The target was an immunoglobulin-like domain-containing protein from Phocaeicola plebeius.

Target sequence: MNMIQNHYPLNTKNVYAILLNPKLKSLIFGGDWTLQKWENGSWMGAKMNGMYGFGDVGMQLNFAPDYYCFSYPVSCYRITPGKYRIIQSFHDGREEITVSAEFWIDE

Starting minibinder: MTIYRVNGTEYTEEEVHEKVAEIFRNAGLEFKKKLKTKESLLDGFMMIVMVEFPDADISDIEIID

Modelled complex:
């Protein structure tokens, strides 16, 4: 998975990513992606703003696109400047697949 | 000729393809496919709307054949 931008301003509401699907798999996924921040040599879970993330509903498209574009509302988290990553999981009917993409929040 | 419009900005089919390719390059990817079907062109246009027009809603969008 690749971020559309490597750097976002501190007040960004959303970040965006592209997942290539060249084998045209019909992926099943939820809205419960996670955000982590790189702190002191490790990935730490980012803290939410008291509002919670997406509803936990499994999704499957009726078609298999050759790419997905995701919008991640990072404004749900308490954001400080630093290095972050999005983690998203999918199921392709046989196994669970986990992908990630890194980006920076600038001050 | 189909025109894809959002908030007064119009894209031809070729312009949708060019903009999608630009978004892919910004992500460090190469967009290798041609947008040939209505479904693929709509998918590409909706990516443009999400990325470039995040405040637009369904009422701001028109597809003109």
């Amino acid at each position: 998975m690749n971020m559309i931008q490597n750097h976002y301003p501190l007040n960004t509401k959303n970040v965006y990513a592209i997942l290539l699907n060249p084998k045209l798999k019909s992926l099943i996924f939820g809205g419960d992606w996670t955000l982590q921040k790189w702190e002191n040599g490790s990935w730490m879970g980012a803290k939410m703003n008291g509002m919670y993330g997406f509803g936990d509903v499994g999704m499957q498209l009726n078609f298999a696109p050759d790419y997905y574009c995701f919008s991640y509302p990072v404004s749900c988290y308490r954001i400080t400047p630093g290095k972050y990553r999005i983690i998203q999981s999918f199921h392709d009917g046989r196994e669970e697949i986990t992908v990630s993409a890194e980006f920076w929040i600038d001050e | 000729m189909t025109i894809y419009r959002v908030n007064g900005t119009e894209y031809t089919e070729e312009e949708v393809h060019e903009k999608v390719a630009e978004i892919f390059r910004n992500a460090g990817l190469e967009f290798k496919k041609k947008l040939k079907t209505k479904e693929s062109l709509l998918d590409g246009f909706m990516m443009i709307v999400m990325v470039e027009f995040p405040d637009a809603d369904i009422s701001d969008i028109e597809i003109i054949d």

Every structure here was modelled, and every effect on binding was judged by computation rather than measured.

The first step, F24H, was predicted to bind far worse. The binder's Phe24, on its first helix, had rested against target Ile18 and Tyr67, and with histidine no reliable complex emerged. A smaller, more polar ring probably suited that greasy patch poorly.

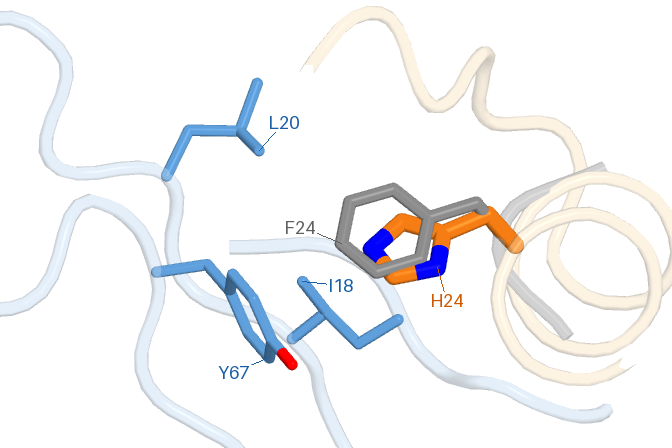
F24H is overlaid on the earlier pose beside target Ile18, Leu20 and Tyr67, with the old side chain gray, the new one orange and target residues blue. Here and below, any dashes link polar atoms that lie close in one sampled model; the text counts only contacts that most of the models share.

Next came D43Y/M50I/V51D, which the calculation strongly disfavored. On the binder's second helix, Asp43 had only grazed the target, but Met50 had lain against target Tyr16, Cys69 and Ser71, and Val51 against target Ile4 and Tyr16. The binding mode became uncertain. Placing a charge at hydrophobic position 51 was one plausible cause among the three swaps.

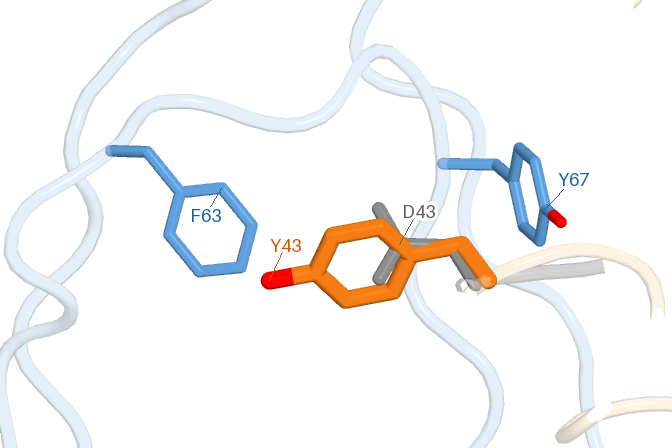
D43Y is overlaid on the earlier pose near target Phe63 and Tyr67.

For L29S, the predicted effect was sharply negative. Leu29, in the loop between the binder's helices, had covered target Asn2, Ile18 and Leu20. Serine gave no trustworthy docking, likely because it was too short and polar to shield those residues.

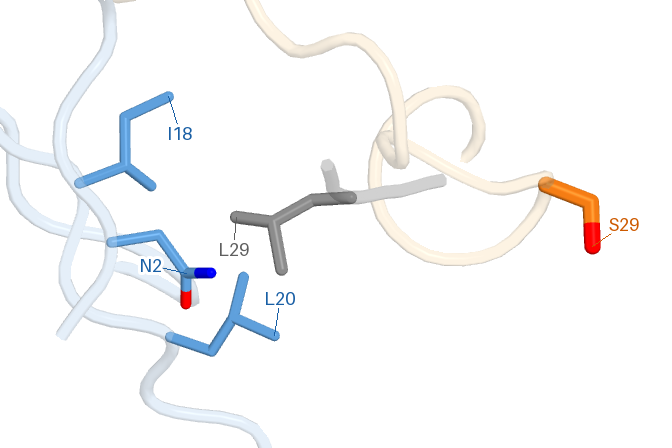
L29S is overlaid on the earlier pose near target Asn2, Ile18 and Leu20.

N26Q/A27P/M50F was expected to hurt badly. Binder Asn26 had been peripheral, whereas Ala27 and Met50 had made backbone hydrogen bonds with target Asn2 and Tyr16, respectively. The variant had no dependable placement. Proline may have distorted the first helix, or a rigid ring may have fitted poorly at 50.

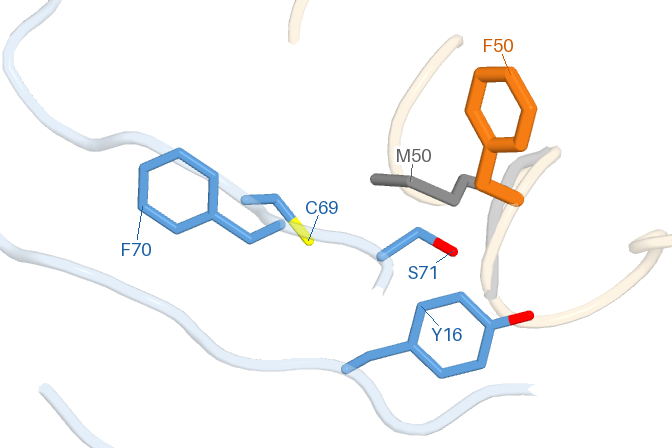
M50F is overlaid on the earlier pose among target Tyr16, Cys69, Phe70 and Ser71.

The calculation came down heavily against L29R/F31H/M47L. Besides replacing binder Leu29, this step removed Phe31, which had touched target Tyr67, and Met47, which had touched target Tyr67 and Cys69. No convincing complex formed. Adding charge and polarity to a hydrophobic loop seemed costly, though the swaps could not be separated.

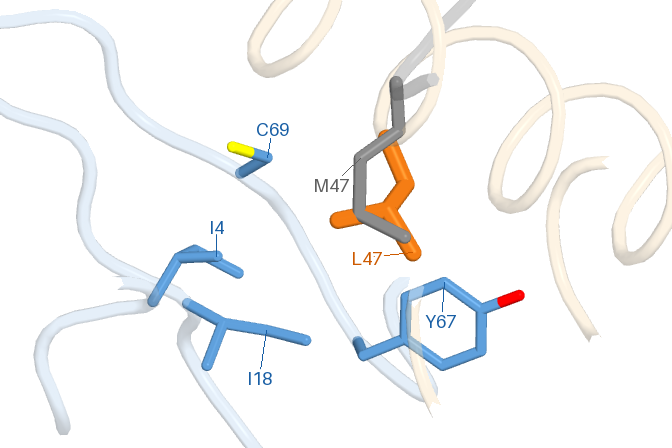
M47L is shown with target Ile4, Ile18, Tyr67 and Cys69.

M50N was predicted to bind much worse. This single swap was enough to leave the docking unresolved. The long, flexible, nonpolar methionine presumably spread across target Tyr16, Cys69 and Ser71 in a way that a short amide could not.

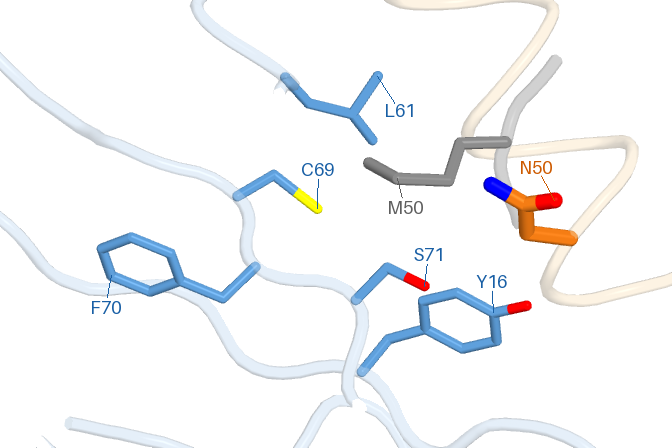
M50N is shown with target Tyr16, Leu61, Cys69, Phe70 and Ser71.

With V6I/N26K/E30P, the predicted effect was negative. Binder Val6, in the first strand, and Glu30, in the loop, had made no lasting target contact, and Asn26 had only brushed target Met3 and Ile4. Yet the pose became unreliable, which the contacts did not explain.

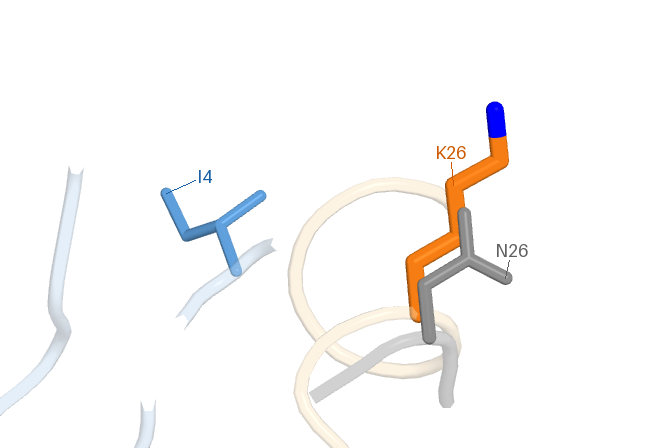
N26K is shown beside target Ile4.

D43N was favored by the calculation and became the incumbent. Where aspartate had merely skirted target Phe63 and Tyr67, asparagine sat against Tyr67 and hydrogen-bonded to its backbone. A neutral amide can donate a hydrogen bond and is easier to bury than a carboxylate, which probably explained the gain. Binder Gly44 also acquired a backbone hydrogen bond with target Tyr67, while binder Phe24 reached target Leu20 and binder Met50 reached target Phe70.

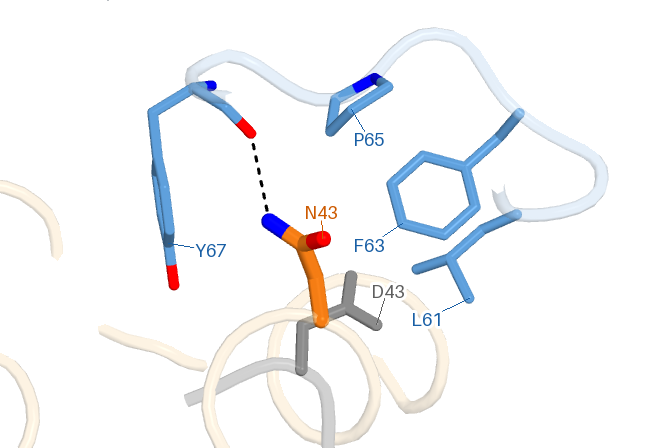
D43N is shown with target Leu61, Phe63, Pro65 and Tyr67.

V20T/I23W/E39A was expected to hurt relative to this new incumbent. On the binder's first helix, Thr20 and Trp23 kept the same target neighbors as their predecessors, Tyr67 and Ile4. On the second, Ala39 gave up the glutamate's contact with target Phe63. Binder Ser40 gained a hydrogen bond to target Asp66, but binder Lys33 lost its salt bridge there and binder Phe31 left target Tyr67. The losses apparently outweighed the gain.

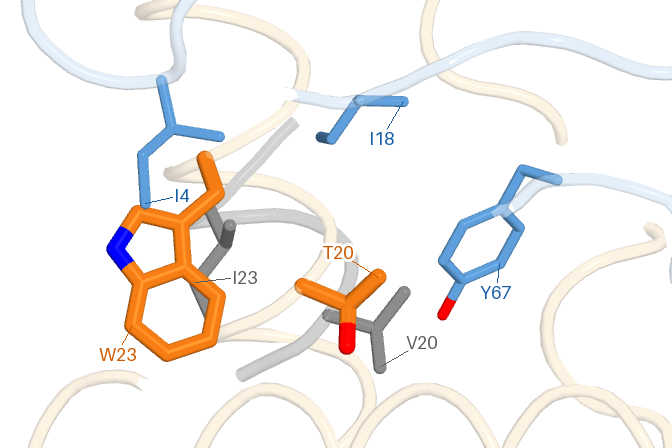
I23W and V20T are shown with target Ile4, Ile18 and Tyr67.

M47D was predicted to bind worse. The binder's methionine had contacted target Ile18, Tyr67 and Cys69. Aspartate hydrogen-bonded to Tyr67 but no longer reached Ile18, and binder Asn43 lost its hold on Tyr67, as did binder Phe24 on target Leu20. A new polar bond seemed poor compensation for putting charge into a hydrophobic site.

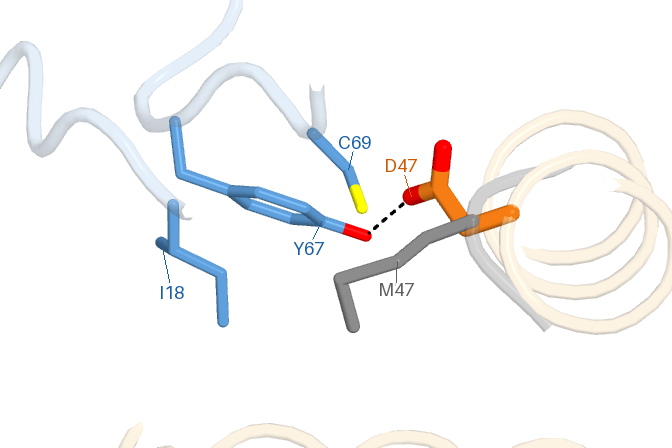
M47D is shown with target Ile18, Tyr67 and Cys69.

The predicted effect of K32L was positive, and the swap was carried forward. Neither lysine nor leucine at this binder loop position touched the target consistently. Binder Asn43 gained contact with target Pro65, but the contacts otherwise left the benefit unexplained.

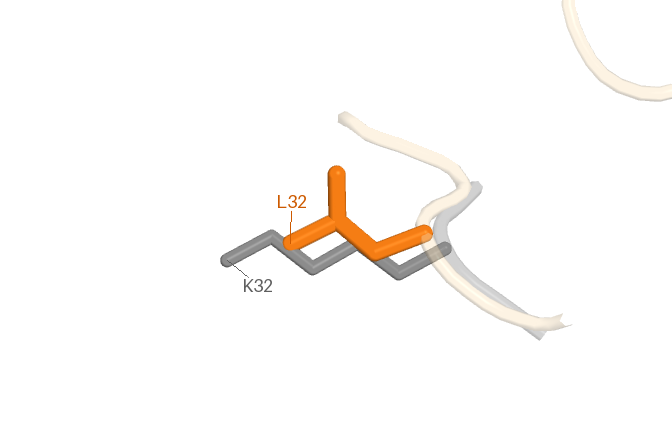
K32L is shown with no target residue close enough to draw.

L29T/N43Y/M50V was strongly disfavored, and the model could not settle on a complex. The step shortened binder Leu29 and Met50, both already sensitive to single swaps. It also removed the amide of Asn43, which had nestled among target Leu61, Phe63, Pro65 and Tyr67. Any of these changes could have been responsible.

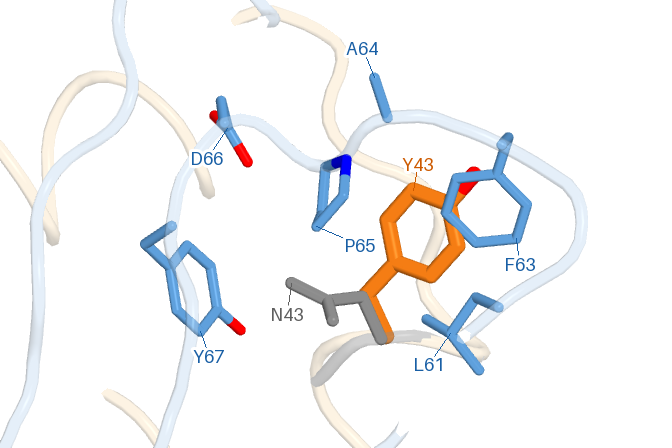
N43Y is overlaid on the earlier pose near target Leu61, Phe63, Ala64, Pro65, Asp66 and Tyr67.

F24V was expected to hurt severely. The binder's phenylalanine had spanned target Ile18, Leu20 and Tyr67, and valine yielded no credible docking. Together with the histidine result, this suggested that the site needed both bulk and nonpolar character.

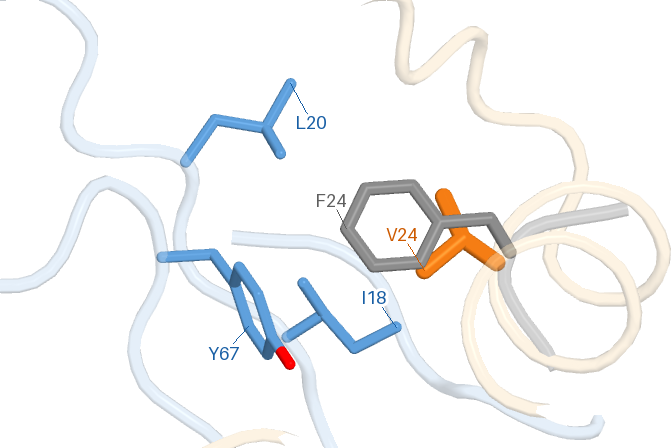
F24V is shown with target Ile18, Leu20 and Tyr67.

For F24I/L42K/M47F, binding was predicted to be far worse, with no well-defined pose. The binder again lost its ring at 24, while lysine replaced a leucine bordering target Phe63 and a rigid ring replaced Met47 over target Ile18, Tyr67 and Cys69. Losing Phe24 might have sufficed, but the swaps were not isolated.

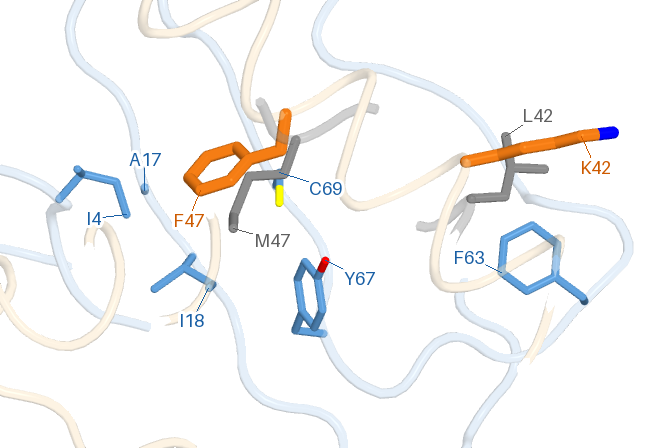
M47F and L42K are shown with target Ile4, Ala17, Ile18, Phe63, Tyr67 and Cys69.

L32Y/K34P/V51I was expected to help, and it became the incumbent. Binder loop positions 32 and 34, previously without stable contacts, now engaged the target: Tyr32 lay against Leu20 and hydrogen-bonded to Asp66, and Pro34 met Tyr67. Binder Ile51 extended beyond target Tyr16 to Ile4 and Cys69. Binder Phe31 moved from target Tyr67 to Leu20, binder Val20 settled against Tyr67, and binder Leu35 gained a backbone hydrogen bond with target Asp66.

The Lys33 salt bridge from the binder disappeared, as did binder Met50's contact with target Phe70. Broader hydrophobic coverage and new hydrogen bonds probably more than compensated, although no one swap could take the credit.

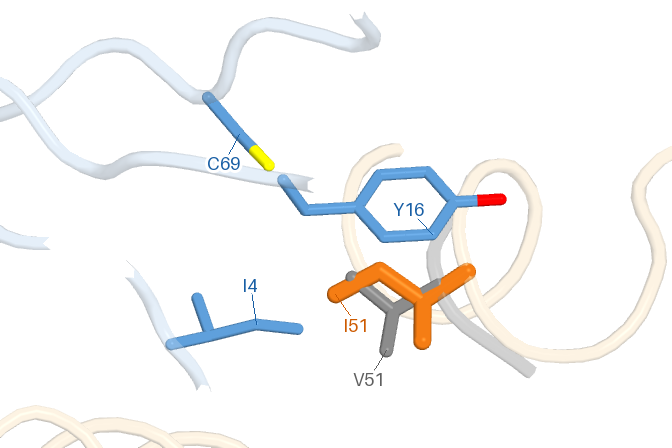
V51I is shown with target Ile4, Tyr16 and Cys69.

The calculation strongly disfavored G44V. Gly44, on the binder's second helix, had formed a backbone hydrogen bond with target Tyr67, and valine left the complex in doubt. Such a close approach probably allowed no room for a branched side chain.

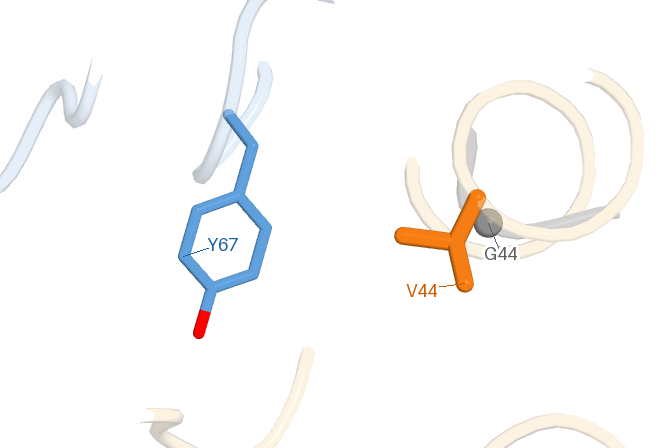
G44V is shown beside target Tyr67.

L35M left predicted binding about the same, so the incumbent stayed. In the binder's loop, methionine kept leucine's packing and backbone hydrogen bond with target Asp66 and also reached target Leu24. The backbone interaction may have mattered more than which hydrophobic side chain accompanied it.

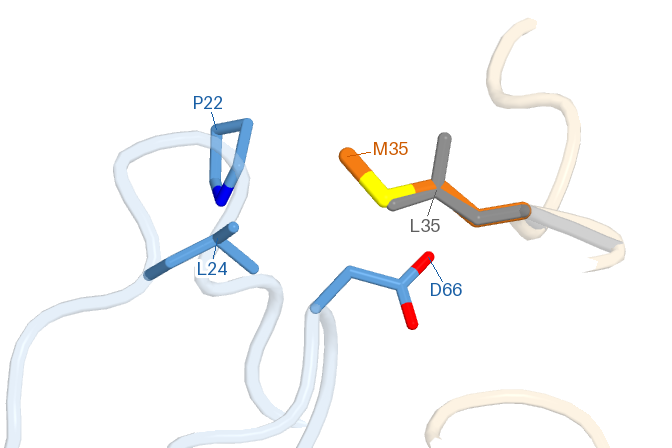
L35M is shown with target Pro22, Leu24 and Asp66.

The best design overall carried K32Y/K34P/D43N/V51I relative to the start, and it was predicted to bind far better, with a confidently modelled interface.

Final sequence: MTIYRVNGTEYTEEEVHEKVAEIFRNAGLEFYKPLKTKESLLNGFMMIVMIEFPDADISDIEIID

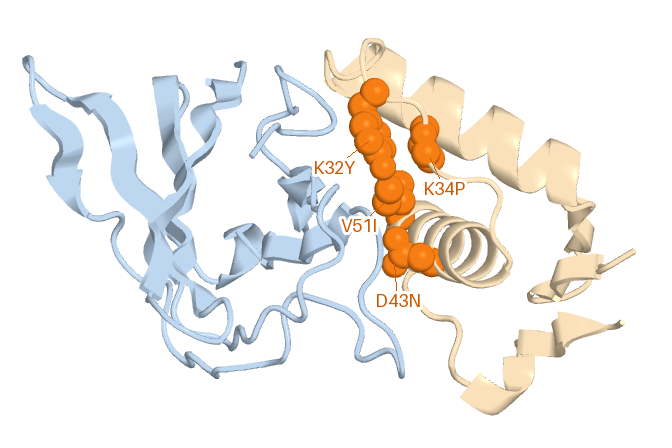
The final complex is shown with the target pale blue, the binder pale orange and side chains that differ from the start as orange spheres.

What the predictions favored was close hydrophobic coverage of the target's strands, especially Tyr16, Ile18, Leu20, Tyr67 and Cys69. On the binder, that meant a large nonpolar ring at 24, leucine at 29 and flexible methionines at 47 and 50. Around target Asp66 and Tyr67, they favored well-placed hydrogen bonds, supported by a neutral amide at binder position 43, glycine at 44 and the loop backbone at 35. Tyr32, Pro34 and Ile51 were favored as a group, and binder position 35 accepted either leucine or methionine.

The predictions argued against shrinking the hydrophobic anchors, making them polar or charged, or adding bulk at binder position 44. An extra contact was not always expected to help, particularly when it came at the expense of the surrounding fit.